# Designing a minibinder against Mediator subunit 6

The target was Mediator of RNA polymerase II transcription subunit 6 from Agaricomycetes.

Target sequence: MSDQEWEIRTGRAIYVLQQTLPDFFEIGLVAAVDQAEGPAMNDGNLLRKGGKVPGRDDVEEIYSPKVTLSYTPPTALPPPFPRTLHLEGLPLYMASSVFVRHTMKALYTDLSVELRKMTVQSSASRSNNSASGFGQVPPSSESANPRDSLHRRQKSMFVRFGVSGKNRVSGAKGEWDVASTYTFSPISGLISTHTINNIHPAPHLSAYDMLRVGLRKLGLAGNDSEPKPGIGAGAACEGKNS

Starting 70-residue binder: DFDFKKLSKEEKKKVIEKQVKKTIKNVIKYLKEIKKALGGDSSKAQRQLLTFAAYFLAPLLDNIEDILKQ

Here is the predicted structure of the unmutated complex.
């Protein structure tokens, strides 16, 4: 695709995130835009049908089918937890968003999301530091396109947002500050990675102990068994009711 | 239906622990439904979902636990 089409596609994805993230708890994660009607999607139940929606042919996706989600807690969690959470693929990415939305709504009322900061960085970001100016800013370089269009197609977006809610049982206020970085495919212009940089406040180790105990009683904690062919893998799978 | 503020510190802890356990059970049930929708028995997909659930739930639950420790 041309550099102009790539910029349009990445800009569209940024626009969709900017417009829809504040409504996350009401409408869920928006993963596509209707070219005629914009980012509004009426179907909120994408998981049950594998993301099938009416008018799919007229809708532009904003996520790569191979999108990944990553989060590295600031403090290493105790074994058997890995250092970094990693999800691969759009189906699991969408599943995780539905999980977050439903879990938060089950725990809290009055949920809201506030977009606090959004900053786009690209290989031309050094020139973009003066983008607040009116009129034309002289380009710092007139480099010919034959060098490397993939080098010029390096773009990321930093997003910082606040989440707040009221605990349904205690009435206590929960409040989180989340920072994430999205990157874009230099080939397709679709979001290719989502890295959660920070969640503040960070979890305490005692919260993970409670989770491990609960998951272990249901046969899900410590899915640390070798892939399927072992005795432990079979038992673990049945314990998880998979 | 009950007044959480009138409970003793020990009673508050028990109520919060019950809420956490119930939430974990509901999350696990939901993850099983997602796994069915995504095509069944992929052990990699199950591991990724369960690991994600464990990591993501911990930050969401810390506010509750911190309240109990005060």
């Amino acid at each position: 695709m041309s550099d102009q089409e790539w910029e349009i596609r990445t800009g569209r994805a940024i626009y969709v995130l900017q417009q829809t993230l504040p409504d996350f708890f009401e409408i869920g994660l928006v993963a596509a835009v209707d070219q005629a009607e914009g980012p509004a999607m009426n179907d909120g139940n994408l998981l049950r049908k594998g993301g099938k929606v009416p008018g799919r042919d007229d809708v532009e996706e904003i996520y790569s089918p191979k999108v990944t989600l990553s989060y590295t807690p600031p403090t290493a969690l105790p074994p058997p937890f890995p250092r970094t959470l990693h999800l691969e693929g759009l189906p699991l990415y969408m599943a995780s968003s539905v999980f977050v939305r439903h879990t938060m709504k089950a725990l809290y009322t009055d949920l809201s999301v506030e977009l606090r900061k959004m900053t786009v960085q690209s290989s031309a970001s050094r020139s973009n530091n003066s983008a607040s100016g009116f009129g034309q800013v002289p380009p710092s370089s007139e480099s010919a396109n034959p060098r490397d269009s993939l080098h010029r197609r390096q773009k990321s977006m930093f997003v910082r947002f606040g989440v707040s809610g009221k605990n349904r049982v205690s009435g206590a206020k929960g409040e989180w500050d989340v920072a994430s970085t999205y990157t874009f495919s230099p080939i397709s212009g679709l979001i290719s990675t989502h890295t959660i940089n920070n969640i503040h406040p960070a979890p305490h180790l005692s919260a993970y102990d409670m989770l491990r105990v609960g998951l272990r009683k249901l046969g899900l904690a410590g899915n640390d068994s070798e892939p399927k062919p072992g005795i432990g893998a079979g038992a673990a799978c049945e314990g998880k009711n998979s | 239906d009950f007044d959480f503020k009138k409970l003793s510190k020990e009673e508050k802890k028990k109520v919060i622990e019950k809420q956490v356990k119930k939430t974990i059970k509901n999350v696990i049930k939901y993850l099983k439904e997602i796994k069915k929708a995504l095509g069944g028995d992929s052990s990699k997909a199950q591991r990724q979902l369960l690991t994600f659930a464990a990591y993501f739930l911990a930050p969401l639950l810390d506010n509750i636990e911190d309240i109990l420790k005060q």

All structures and binding effects described here were computed, and none was measured.

## The end of binder helix 2

The first trial, p.Ile67Gln, gave a far better predicted binder. The starting design could not be placed reliably on the target, whereas Gln67 lay against target Asn167 and Ala172 and hydrogen-bonded to Ser170. An amide probably suited this polar patch better than a hydrocarbon did. This design became the parent, the best so far and the basis for further swaps.

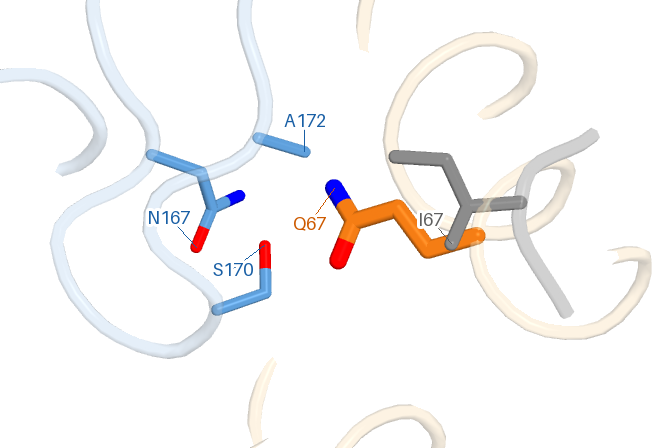
The p.Ile67Gln swap beside target Asn167, Ser170 and Ala172, with the old side chain gray, the new one orange and the target blue. The close-ups each come from a single predicted structure, whose polar contacts are dashed; the text follows the consensus of the predictions, so the two can differ.

## The middle of helix 2

With p.Ala54Leu, predicted affinity was essentially unchanged, and the parent stayed. Alanine had touched only target Phe81, while leucine also reached Leu77, Leu211 and Leu215. Several helix 1 contacts were rearranged or lost, perhaps offsetting the extra hydrophobic packing.

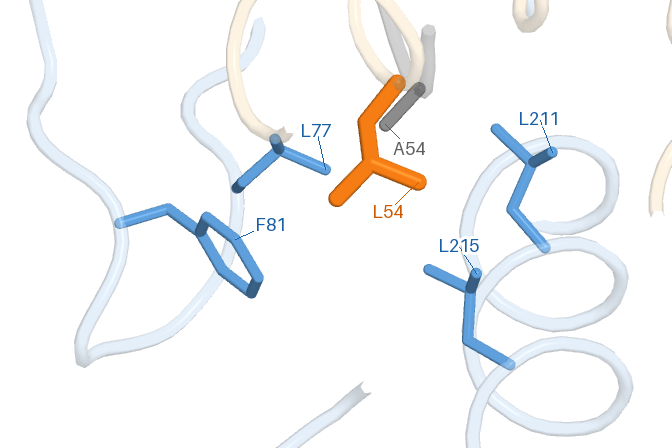
The p.Ala54Leu swap with target Leu77, Phe81, Leu211 and Leu215.

The swap p.Phe56Tyr was predicted to diminish binding and was dropped. Phenylalanine had rested against Phe99, Val100, Thr103 and Met104 of a target helix, and tyrosine kept only the first two. Its hydroxyl found no hydrogen-bond partner, so this largely nonpolar site seemed to prefer the plain ring.

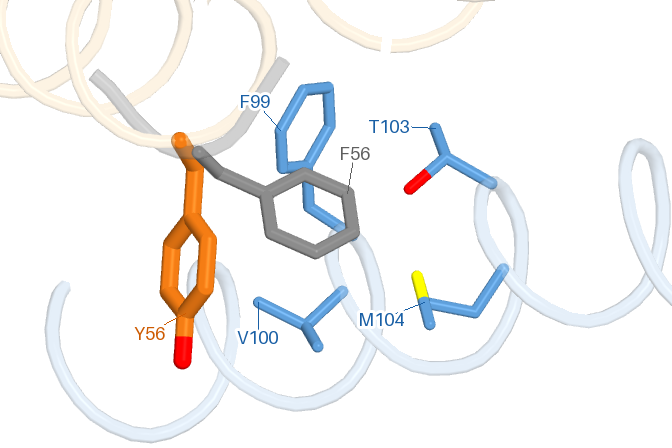
The p.Phe56Tyr swap with target Phe99, Val100, Thr103 and Met104.

## Contacts spread over both helices

Combining p.Gln19Ile and p.Ile24Asn in helix 1 with p.Gln46Leu in helix 2 made a much poorer predicted binder, which was discarded. Position 19 lost its hydrogen bond to target Asn167 and its contact with Leu107, keeping only Val169. Asn24 touched target Leu211 and bonded to the backbone of Met210, a residue isoleucine had leaned against. Leu46 merely grazed target Leu220, where glutamine had had no lasting partner. The lost bond and the polar group amid hydrophobic residues were both plausible costs.

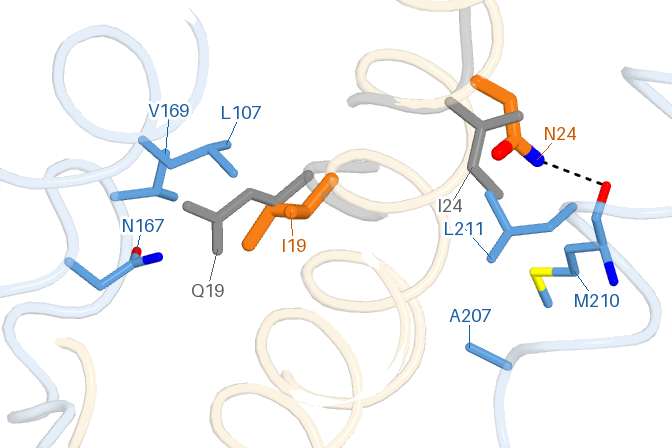
The p.Gln19Ile and p.Ile24Asn swaps with target Leu107, Asn167, Val169, Ala207, Met210 and Leu211.

Together, p.Phe2Leu, p.Gln48Leu and p.Ala53Gly were predicted to destabilize the complex severely, and none was kept. No reliable binding arrangement remained. In the parent, Gln48 had lain along target strand residues His86, Leu87 and Glu88, making a hydrogen bond to the Glu88 backbone that a leucine side chain cannot supply. Binder Ala53 had touched target Phe99, and glycine may also have loosened helix 2. Phe2, in the binder's opening loop, had only brushed target Val169.

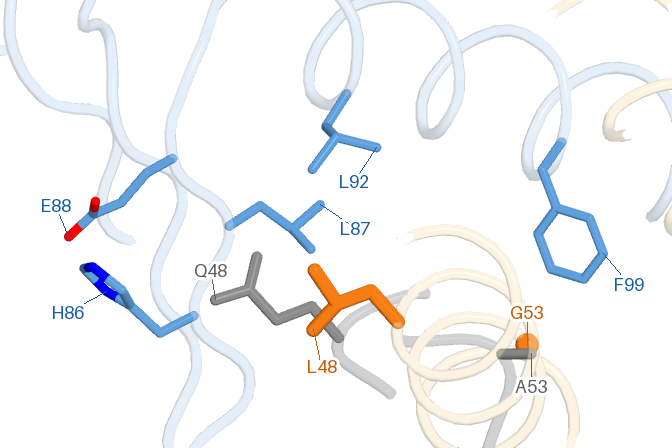
The p.Gln48Leu and p.Ala53Gly swaps with target His86, Leu87, Glu88, Leu92 and Phe99.

## The target helix around Ala207 and Leu211

Predicted binding held level with p.Leu61Ile, so the parent was retained. This helix 2 side chain traded target Ala207 for Leu211, one nonpolar neighbor for another.

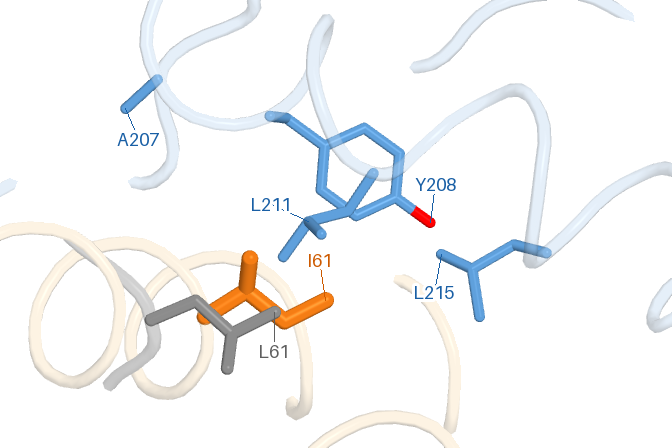
The p.Leu61Ile swap with target Ala207, Tyr208, Leu211 and Leu215.

The bulkier p.Leu61Phe was likewise computed to be neutral and was not adopted. The ring also shifted from target Ala207 to Leu211, while binder Asp62 lost a hydrogen bond to the backbone of target Ser206. Position 61 apparently accepted hydrophobic side chains of several shapes.

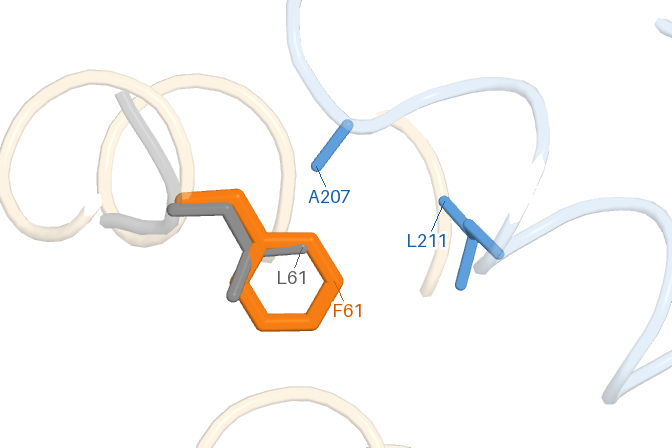
The p.Leu61Phe swap with target Ala207 and Leu211.

## The target's Glu88 and Ser170 patches

Predicted affinity decreased sharply when p.Phe2Tyr, p.Lys44Arg and p.Gln67Leu were made together, and the parent stood. Binder Leu67 kept target Ala172 but lost Asn167 and the Ser170 hydrogen bond. Arg44, in helix 2, did not reproduce lysine's salt bridge to target Glu88, and Tyr2 gave up a faint contact with Val169. The result fitted the first trial's preference for glutamine at 67, although it did not isolate that swap.

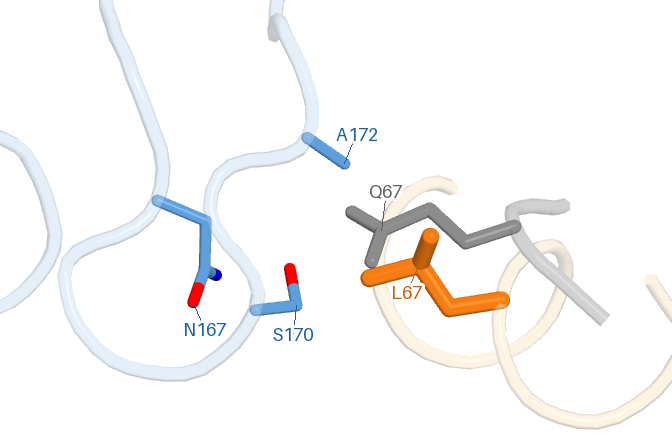
The p.Gln67Leu swap with target Asn167, Ser170 and Ala172.

## Helix 2 between target Tyr71 and Leu220

The set p.Leu50Gly, p.Pro59Tyr and p.Leu61Ile was predicted to boost binding, and all three passed into a new parent. Pro59 had only skimmed target Trp176, Pro201 and Pro203. Tyrosine settled against Ile199, Ala202 and Pro203 and hydrogen-bonded to target Tyr71 and the Ile199 backbone. Removing proline may also have regularized the helix. Binder Gly50 surrendered leucine's contacts with target Leu215 and Leu220, while Ile61 added Met210 and Leu211 to Ala207. Since Ile61 alone had been neutral, Tyr59 was the likeliest contributor, but it was never tested separately.

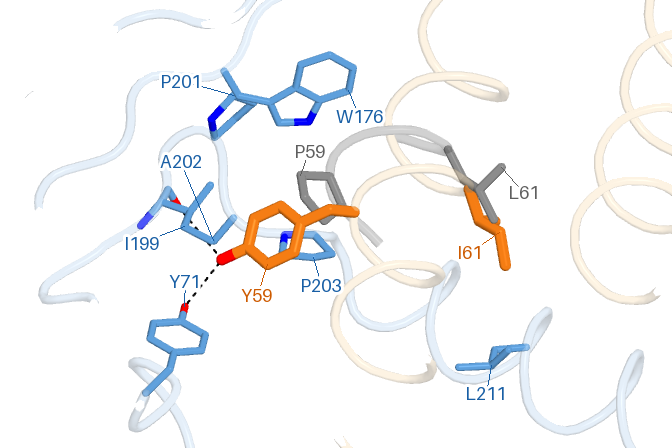
The p.Pro59Tyr and p.Leu61Ile swaps with target Tyr71, Trp176, Ile199, Pro201, Ala202, Pro203 and Leu211.

On this parent, p.Ala54Phe made no appreciable difference to predicted affinity and was left behind. The ring abandoned target Phe81 for Leu211, Gly214, Leu215 and Leu218, with mixed gains and losses elsewhere. As with leucine, touching more of the target from position 54 brought no evident advantage.

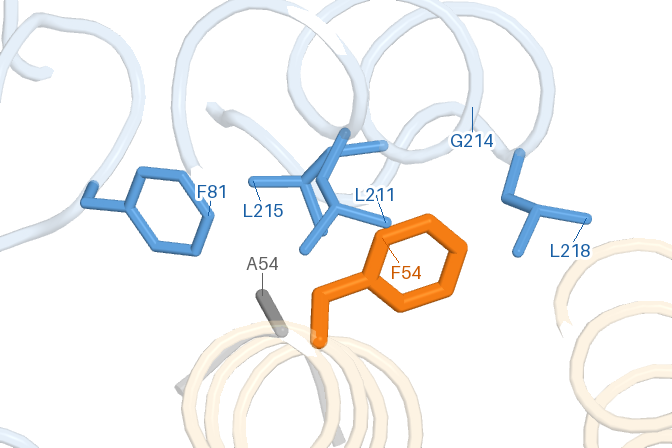
The p.Ala54Phe swap with target Phe81, Leu211, Gly214, Leu215 and Leu218.

## The target loop at Val169

In the binder's opening loop, p.Phe4Ile was computed to be unfavorable and was rejected. Isoleucine preserved phenylalanine's contact with target Ser170 and added Val169, so the contacts did not explain the decline.

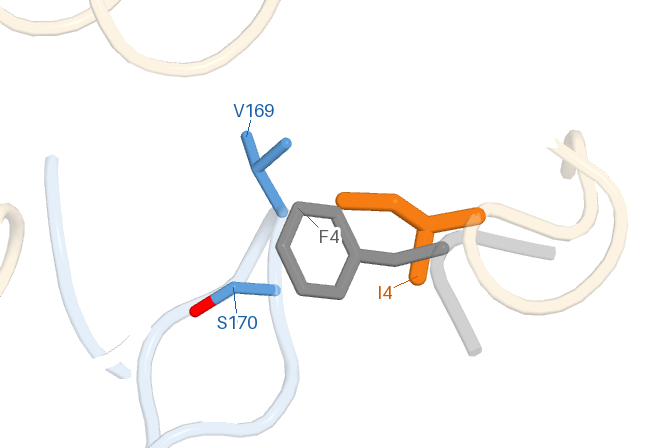
The p.Phe4Ile swap with target Val169 and Ser170.

The helix 1 swap p.Gln19Asp produced a far poorer predicted binder and was not kept. Glutamine had hydrogen-bonded to target Asn167 while lying against Leu107 and Val169. Aspartate lost the bond and scarcely reached the other two, and binder Tyr59 lost its bond to the backbone of target Ile199. A shorter, charged group probably fitted badly beside those hydrophobic residues. Both replacements tried at 19 had thus forfeited the Asn167 bond.

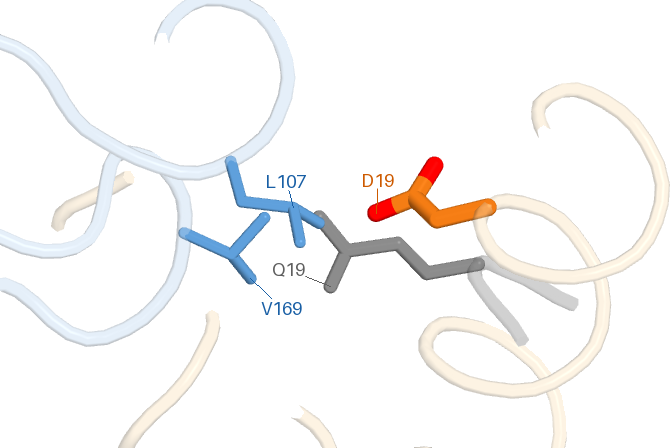
The p.Gln19Asp swap with target Leu107 and Val169, the old binder laid onto the new pose.

## Along helix 2, from target Glu88 to His204

The combination of p.Lys44Arg, p.Tyr55His and p.Asp62Phe left predicted binding about where it was, so the parent remained. This time arginine maintained the salt bridge to target Glu88. Binder His55 kept tyrosine's contacts with target Pro73, Leu77 and Leu85 but not its bond to the Pro82 backbone. Phe62 exchanged aspartate's hydrogen bonds to target His204 for packing along Pro201 to His204. Either each swap was tolerated or their effects canceled.

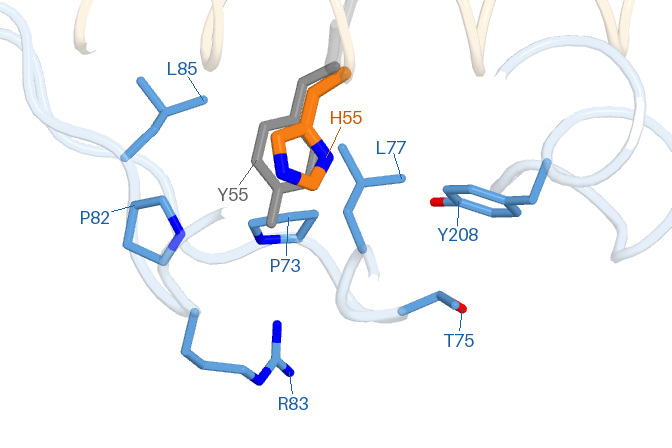
The p.Tyr55His swap with target Pro73, Thr75, Leu77, Pro82, Arg83, Leu85 and Tyr208.

A large decrease in predicted affinity followed p.Ala45Pro, p.Arg47Ala and p.Leu60Ser, and all three were discarded. The binder no longer had a dependable placement. Its Ala45 had touched target Leu92, Leu60 had nestled against Leu107 and Trp176, and Arg47 had had no consistent partner. Proline could have distorted helix 2, and the small, polar serine could have left a hydrophobic site unfilled, but the trial did not separate these causes.

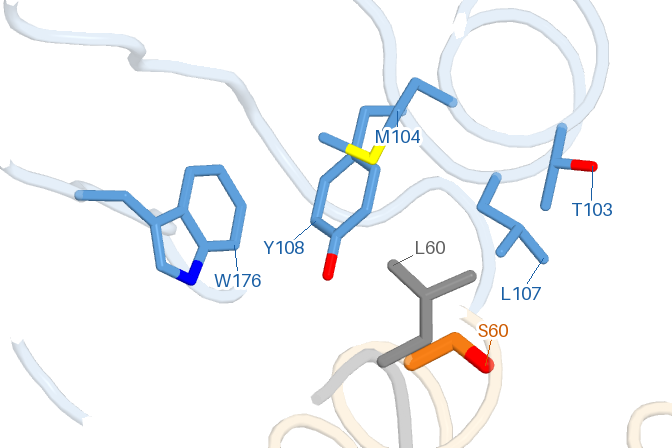
The p.Leu60Ser swap with target Thr103, Met104, Leu107, Tyr108 and Trp176.

Lengthening an acidic side chain with p.Asp62Glu was computed to be neither favorable nor unfavorable, and the parent was kept. Glutamate lost target Ala207 but preserved the Pro203 contact and the hydrogen bonds to the His204 side chain and backbone. Either acid seemed able to serve this loop.

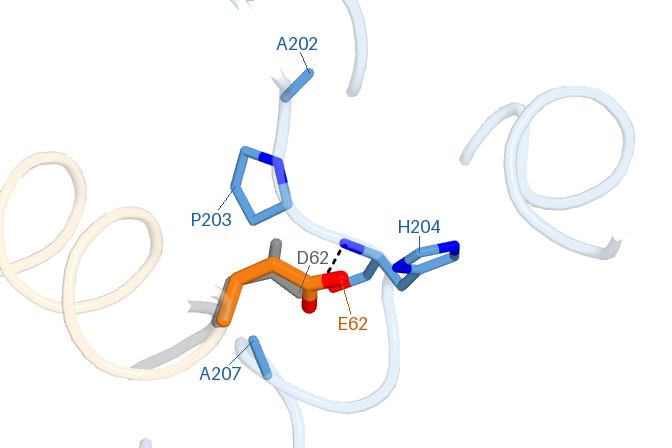
The p.Asp62Glu swap with target Ala202, Pro203, His204 and Ala207.

## The complex as a whole

The best design carried p.Leu50Gly, p.Pro59Tyr, p.Leu61Ile and p.Ile67Gln. It was a far better predicted binder than the start, with a confidently modelled interface.

Final sequence: DFDFKKLSKEEKKKVIEKQVKKTIKNVIKYLKEIKKALGGDSSKAQRQLGTFAAYFLAYLIDNIEDQLKQ

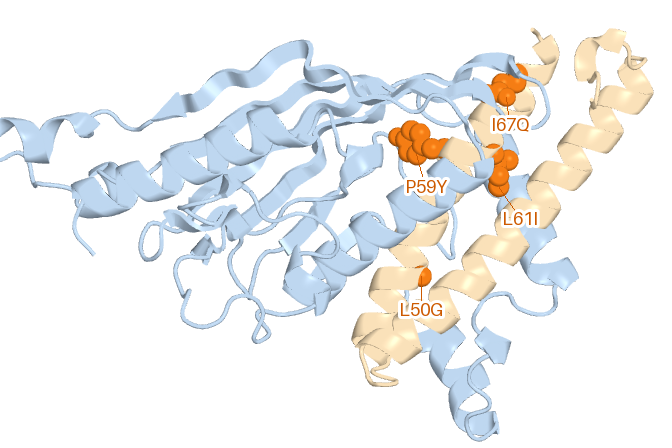
The final complex, with the target pale blue, the binder pale orange and the side chains that differ from the start as orange spheres.

## What this target wants from a binder

The predictions favored a hydrophobic core on helix 2, with binder Phe52 and Phe56 against the target helix bearing Phe99 and Val100, and Leu60 against Leu107 and Trp176. Helix 1 added nonpolar contacts, including Ile24 against target Leu211, Leu215 and Leu218. Of these positions, only 56 was tested alone, and it preferred phenylalanine to tyrosine.

Around that core, the clearest predicted preferences were for glutamine at binder positions 19 and 67, hydrogen-bonding to target Asn167 and Ser170, respectively. Phenylalanine was favored over isoleucine at 4. Combined swaps gave more tentative support for tyrosine at 59, reaching target Tyr71 and Ile199, and glutamine at 48, beside target Glu88, which also paired with binder Lys44.

Positions 54 and 61 tolerated several hydrophobic side chains without predicted gain, and 62 accepted either acid. The predictions argued against aspartate at 19, a hydroxyl on the ring at 56 and aliphatic residues at 67. They also disfavored combinations that put polar groups at 24 or 60, proline at 45 or glycine at 53, although the best design accommodated glycine at 50.